Mutating an antibody Fv against a CHC2-type zinc finger protein

The target is a zinc finger CHC2-type domain-containing protein from Actinomycetes: MAAFDPPDPRDIVAAVSPYAELSVLDVGVLRGTCPFCGSTAFRVRPGHGTFCCYGCGEGGDARAFRAAVERHG

The starting Fv, numbered sequentially along each chain: VH: EVQLVESGGGLVQPGGSLRLSCAASGFDFSRSFMHWVRQSPGKGLEWVARINVYLGNTRYADSVKGRFTISADTSKNTAYLQMNSLRAEDTAIYYCSRQGDDGYPGFDYWGQGTLVTVSS VL: DIQMTQSPILLSASVGDRVTITCRASQDIGYFLAWYQQRTNGSPRLLIYSTSNLQSGVPSRFSGSRSGTDFTLTISSLQPEDEADYYCQQTFTNPFTFGAGTKVEIK

Here is the predicted structure of the unmutated complex.
Amino acid sequence: MAAFDPPDPRDIVAAVSPYAELSVLDVGVLRGTCPFCGSTAFRVRPGHGTFCCYGCGEGGDARAFRAAVERHG
Amino acid sequence: EVQLVESGGGLVQPGGSLRLSCAASGFDFSRSFMHWVRQSPGKGLEWVARINVYLGNTRYADSVKGRFTISADTSKNTAYLQMNSLRAEDTAIYYCSRQGDDGYPGFDYWGQGTLVTVSS
Amino acid sequence: DIQMTQSPILLSASVGDRVTITCRASQDIGYFLAWYQQRTNGSPRLLIYSTSNLQSGVPSRFSGSRSGTDFTLTISSLQPEDEADYYCQQTFTNPFTFGAGTKVEIK
């Protein structure tokens, strides 16, 4: 029986994309505006399943991103 | 076309309050970052505050923390800056500006500015 | 706070000259630096974002570069309409600080 799988909770792009428009910066690296501080030093690495903002220090996996949304939102 | 129009500036005594408005049109305001930037002869351009209109979070320069509040009303496509406990050093032209959510590093649209004068 | 130190404060040049304005960040800000033009009685206008990317509608005589924490705005051939104040701004971390500005005037 094939049930519809929910979106992978580790899918960093799915977690981030509602809060930032992501575009390709380089192979395996997406850029956006940090939803938490507005820094343009915000990166998403889908292959690693991570995000990082070098401006405010928020970073981690998709779970960490959702936690940051709750803290900042 | 993108437009930003500030209003609400004027003369106020120290310790007073003003509320500035920034009426926006020509873009999706609900998914934007809105900023206030002020300009004075003594300090030049100084970033004051920003709001992520979609998420609702805010950031402030240390010089205005606790005194100023940035907010947005998506039903009116308007950002606000509530300024309390005003000081002489808050005298400036206040601009609102837009930052896109797609990683553009700069503020690509600016209003005409509104003058705030804090003086006895 | 990251300080942005601009030089010169005032630059007087002739039409056709190559003009260079510098901006130094007090710490590493990567490429996250924008340049603005402000003409007399005007609002700031974004010229360059991410150090070297020209904003749409900005003439190609404007260019930007970086060496470490030193950033440069260059106008390859100064035109009369380039008489203005120029500001750099870091977009790396809050507060998003501006340089003090450089006035460019035509002699």

All structures and effects on binding here are computed from predicted models of the interface, and none is measured.

1. With the starting design as the baseline, heavy-chain L55S lowers predicted affinity for the target. The leucine, in CDR-H2, lies against target Y19, P35 and F36, a largely nonpolar patch. With serine the model finds no reliable placement for the binder, so there are no new contacts to compare. A small polar side chain probably cannot cover these rings as leucine does. L55 stays.

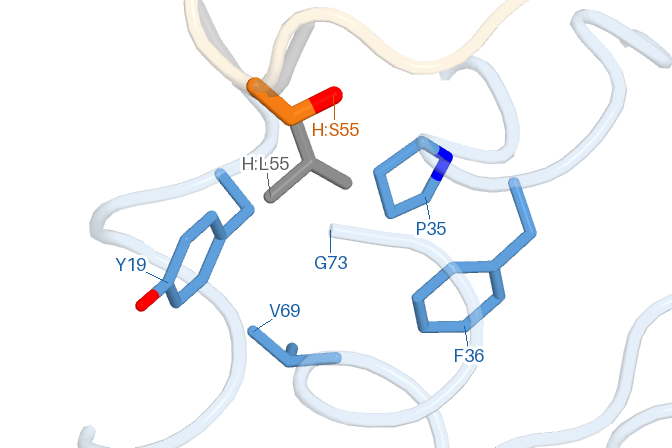
Heavy-chain L55S overlaid on the earlier pose, with the old side chain in gray, the new one in orange, and target residues including Y19, P35 and F36 in blue. Here and below, any dashes link polar atoms that lie close in one sampled model; some don't hold up in repeat predictions, and the text doesn't count them.

2. Modeling suggests that, upon heavy-chain Q99L, the binder loses affinity for the target. The glutamine, at the base of CDR-H3, hydrogen-bonds to the backbone of target G38. Leucine is similar in size but has no side-chain donor or acceptor, and the mutant has no dependable pose. The likely cost is a target backbone group left without its polar partner. Q99 stays.

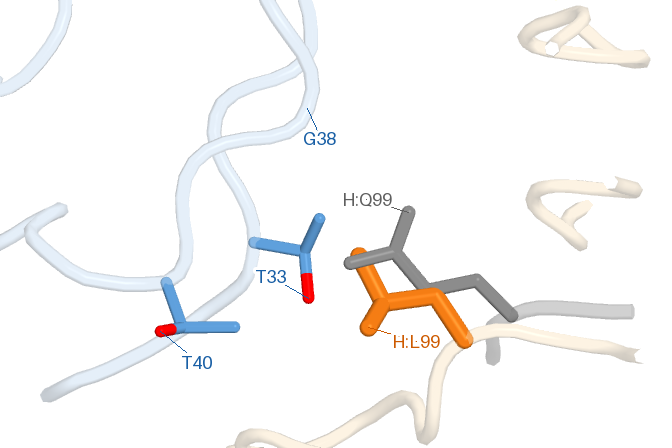
Heavy-chain Q99L beside target T33, G38 and T40.

3. Let's talk about heavy-chain F33V. It is predicted to hurt binding to the target. This CDR-H1 phenylalanine rests on target T33, P35 and G38, along the loop that holds the cysteines C34 and C37. With valine, the arrangement of the complex becomes uncertain. Valine is still hydrophobic, so the loss probably reflects the reach and flat face of the ring. The working design keeps F33.

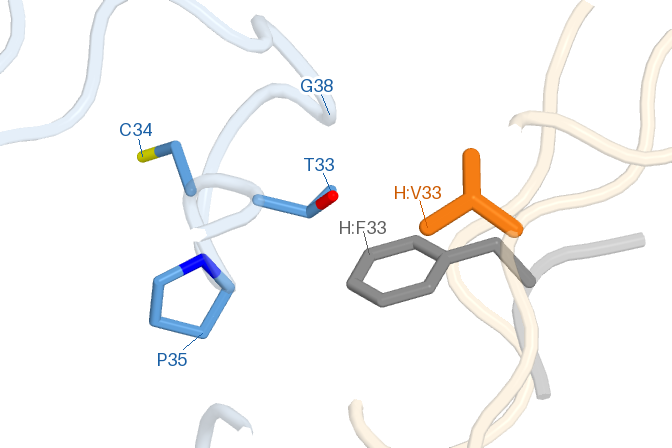
Heavy-chain F33V beside target T33, C34, P35 and G38.

4. As far as binding the target goes, heavy-chain Y54L is predicted to be beneficial. The CDR-H2 tyrosine leans on target Y19, and leucine keeps the same partner. This contact evidently needs neither an aromatic ring nor a hydroxyl from the binder. Leucine may fit more comfortably against the target ring, although the contacts alone do not explain the gain. Y54L enters the working design.

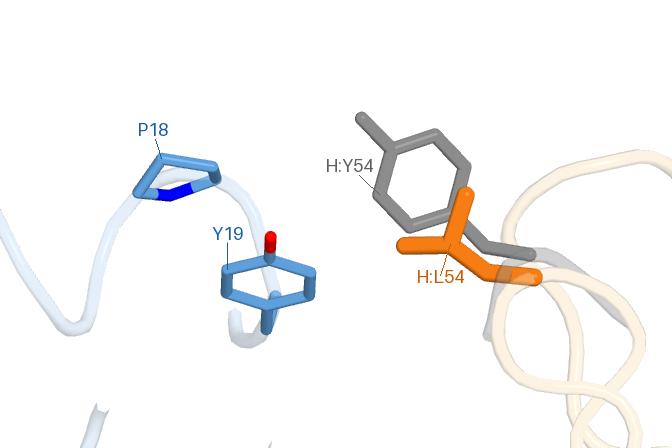
Heavy-chain Y54L beside target P18 and Y19.

5. Relative to the working design, heavy-chain D101W/D102S raises computed affinity for the target. Before these CDR-H3 changes, D101 only grazes target T33, and D102 sits against target E21, bringing like charges together. The new tryptophan spreads over target P18, Y19 and A20, while the serine keeps the contact with E21 without the charge. Both new residues hydrogen-bond to target T33 through their backbones. Elsewhere, heavy-chain R31 and N57 lose their hydrogen bonds to the backbones of target P18 and H72, respectively. Added nonpolar burial and reduced repulsion are both plausible reasons for the gain, but neither change is tested alone. Both are carried forward.

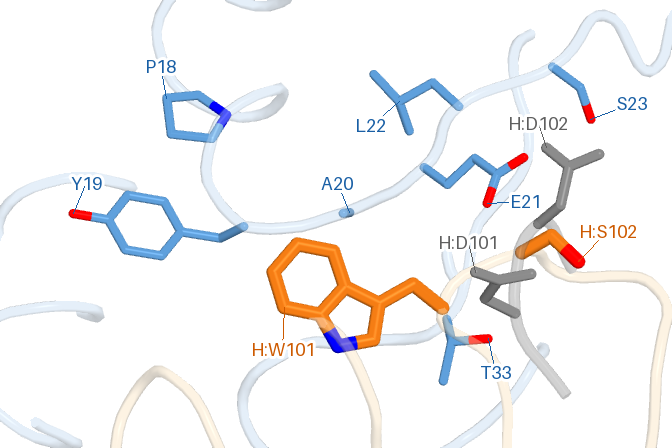
Heavy-chain D101W/D102S beside target P18, Y19, A20, E21 and T33.

6. Modeling suggests that light-chain N94M costs the binder affinity for the target. The asparagine, in CDR-L3, hydrogen-bonds to the backbone of target C37. Methionine still touches C37 but no longer makes that bond. Nonpolar contact appears to be a poor substitute for an amide at this spot, and N94 stays.

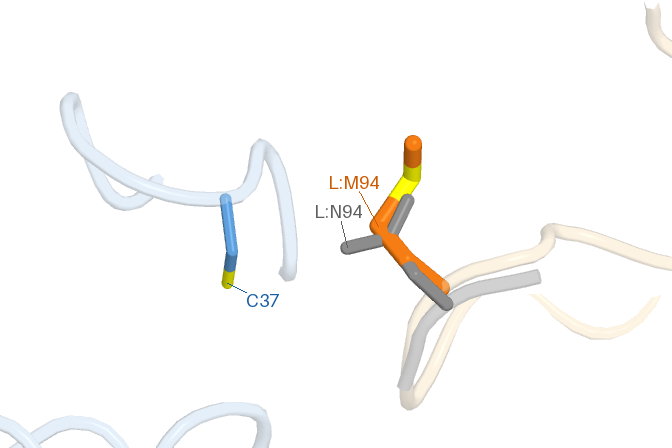
Light-chain N94M beside target C37.

7. Next is light-chain F32S, which is predicted to help binding to the target. The CDR-L1 phenylalanine lies across target T40, A41 and R43. Serine gives up that packing and hydrogen-bonds to T40 instead. The heavy chain adjusts too: its R31 and N57 regain their bonds to target P18 and H72, and its R50 now touches target G38. At the same time, heavy-chain F33 loses contact with G38, and heavy-chain W101 loses its backbone bonds to target T33. A small hydroxyl may suit T40 better than a bulky ring, or it may let the whole Fv settle differently. F32S joins the working design.

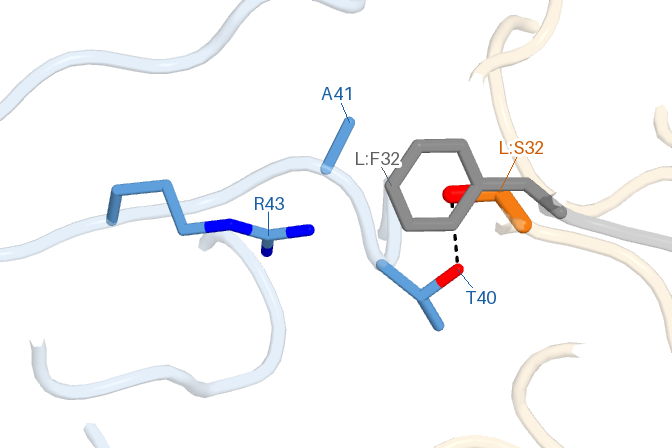
Light-chain F32S beside target T40, A41 and R43.

8. For binding the target, light-chain G30M is predicted to be strongly detrimental. This CDR-L1 glycine has no lasting contact with the target, yet the methionine mutant cannot be placed with confidence. No lost contact accounts for this. Glycine allows backbone angles and tight spaces that other residues do not, so it may support the shape of the loop that presents light-chain S32. G30 stays.

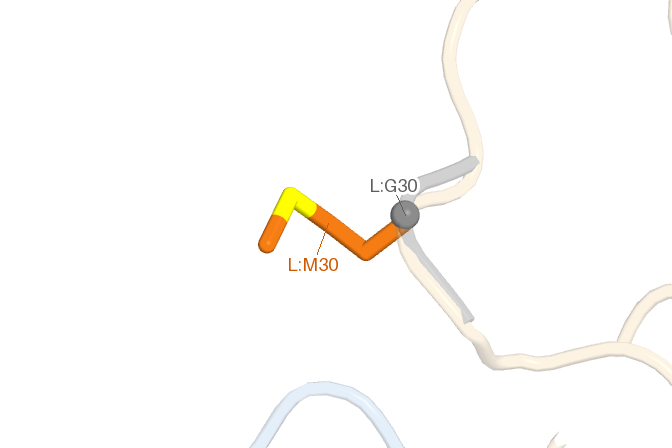
Light-chain G30M overlaid on the earlier pose, with no target residue close enough to show.

9. With the working design as the baseline, heavy-chain Y104I leaves predicted affinity about where it is. In these models, neither the tyrosine nor the isoleucine at this CDR-H3 position touches the target consistently. That fits an exchange of one large side chain for another having little effect. The change is not adopted.

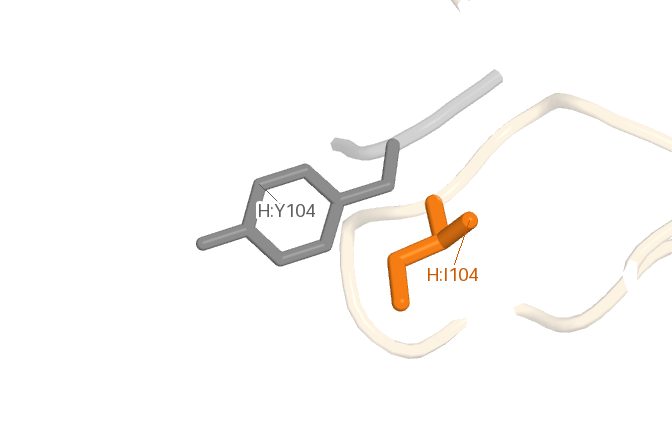
Heavy-chain Y104I, with no target residue close enough to show.

10. Modeling suggests that, upon light-chain S32K, the binder loses a great deal of affinity for the target. The serine hydrogen-bonds to target T40, whereas lysine leaves the complex without a trustworthy pose. Bulk alone is an unlikely explanation, since the earlier phenylalanine is accommodated here. The positive charge may be the greater problem, because target R43 is among that phenylalanine's neighbors. S32 stays.

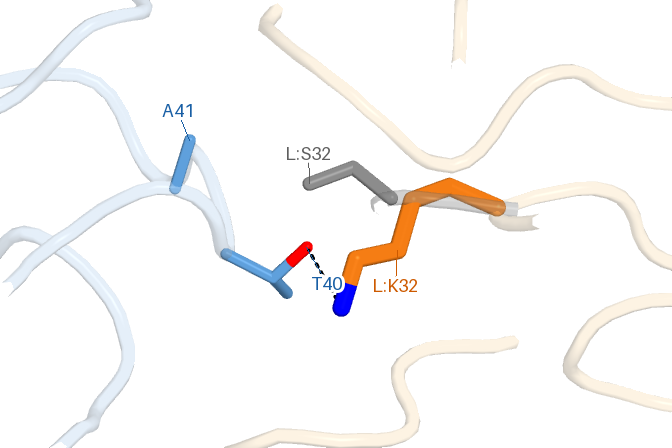
Light-chain S32K beside target T40 and A41.

11. Let's turn to light-chain T91D. It helps predicted binding to the target. The CDR-L3 threonine packs against target T40 and hydrogen-bonds to it through both backbone and side chain. Aspartate keeps all of these interactions, so the pattern of contacts does not explain the improvement. One possibility is that a carboxylate is a stronger acceptor for the T40 hydroxyl. T91D is carried forward.

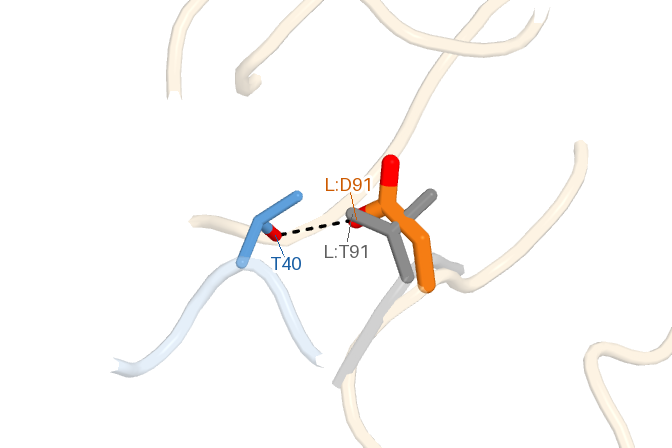
Light-chain T91D beside target T40.

12. As far as binding the target goes, light-chain T93S is roughly neutral in the model. This CDR-L3 threonine touches target G55 and hydrogen-bonds to its backbone. Serine keeps the contact but loses the bond, which suggests that neither the bond nor the threonine methyl contributes much. The working design keeps T93.

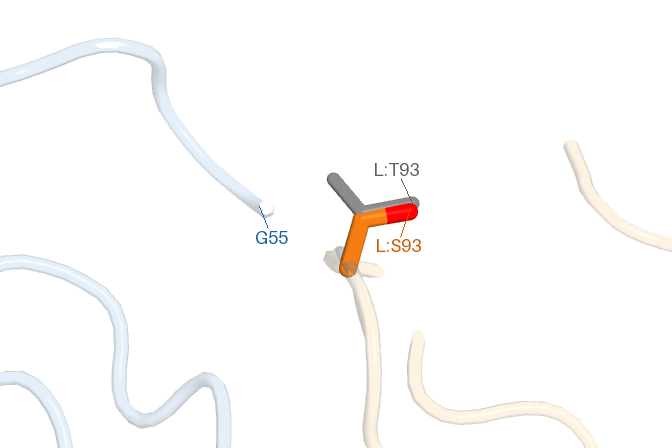
Light-chain T93S beside target G55.

13. Against the working design, light-chain N94E lowers predicted affinity for the target. Like methionine, glutamate touches target C37 without reproducing the asparagine's hydrogen bond to its backbone. Heavy-chain R59 also loses its bond to the backbone of target F36, while heavy-chain F33 regains contact with target G38. Both replacements at light-chain 94 are longer than asparagine and lack its amide donor, so either length or donor ability could matter. N94 stays.

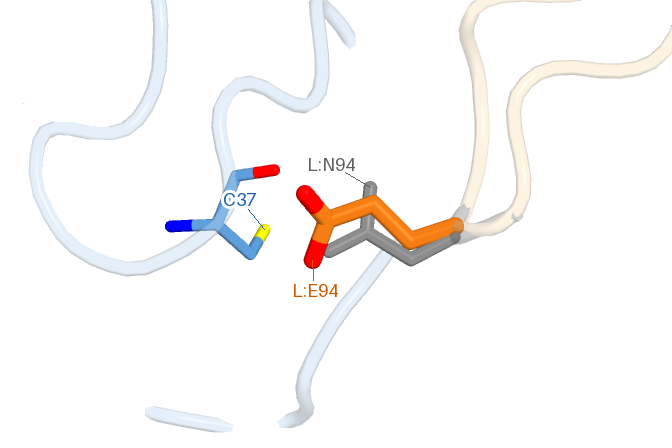
Light-chain N94E beside target C37.

14. Modeling suggests that, with heavy-chain P105A/light-chain N94E, the binder approximately retains its affinity for the target. The CDR-H3 proline has no persistent target contact in the working design, and neither does the alanine. The glutamate again trades the hydrogen bond to target C37 for packing. As before, heavy-chain R59 loses its bond to target F36 and heavy-chain F33 touches target G38. In addition, the backbone bond to target T33 passes from heavy-chain S102 to G103. Since N94E alone does worse, P105A appears to offset it, perhaps by letting CDR-H3 shift, though P105A is not tested by itself. Neither change is kept.

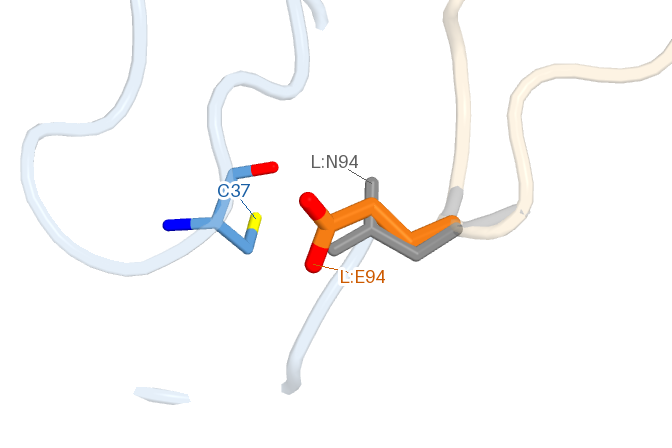
The light-chain N94E change of this mutant, beside target C37.

15. Consider light-chain T93D. It is predicted to hurt binding to the target. Aspartate stays in contact with target G55 but lacks the threonine's hydrogen bond to that backbone. Serine also lacks the bond at little cost, so the likelier problem is a negative charge held against the target without a partner. T93 stays.

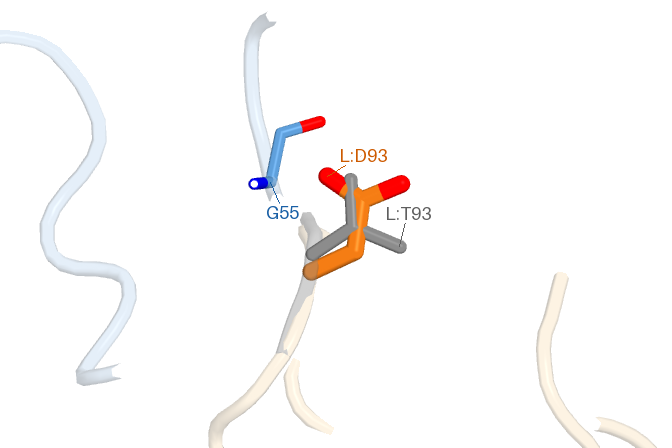
Light-chain T93D beside target G55.

The best design overall is mutant 11, which carries heavy-chain Y54L/D101W/D102S and light-chain F32S/T91D. Its interface is modelled with confidence, and its predicted binding is far better than that of the starting Fv.

Its sequence is: VH: EVQLVESGGGLVQPGGSLRLSCAASGFDFSRSFMHWVRQSPGKGLEWVARINVLLGNTRYADSVKGRFTISADTSKNTAYLQMNSLRAEDTAIYYCSRQGWSGYPGFDYWGQGTLVTVSS VL: DIQMTQSPILLSASVGDRVTITCRASQDIGYSLAWYQQRTNGSPRLLIYSTSNLQSGVPSRFSGSRSGTDFTLTISSLQPEDEADYYCQQDFTNPFTFGAGTKVEIK

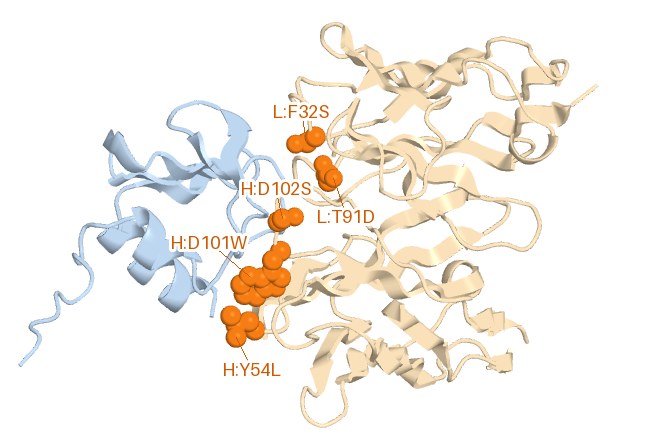
The final complex, with the target in pale blue, the binder in pale orange, and side chains that differ from the start as orange spheres.

The predictions favor a binder that covers the target's nonpolar patch around Y19 and P35. Leucines at heavy-chain 54 and 55 and phenylalanine at heavy-chain 33 do this, and shrinking 55 to serine or 33 to valine is disfavored. Tryptophan at heavy-chain 101 extends the coverage across target P18 to A20. It is favored as a pair with serine at heavy-chain 102, in place of acidic residues near target E21.

Along the target backbone from P35 to G38, the models favor polar side chains that can hydrogen-bond. Heavy-chain Q99 and light-chain N94 are the tested cases, and hydrophobic replacements do worse at both, as does glutamate alone at 94. Heavy-chain R50, N52, N57 and R59 also bond to this stretch but are untested. Heavy-chain Y104 reaches target S23 and R31 in the final model, although its earlier replacement makes little difference.

At target T40, the predictions favor short hydrogen-bonding partners: serine at light-chain 32 and aspartate at light-chain 91. Against target G55, they favor a small uncharged residue at light-chain 93, either threonine or serine. They disfavor aspartate at that position, lysine at light-chain 32, and methionine in place of light-chain G30, a glycine that appears to matter even without a steady contact with the target.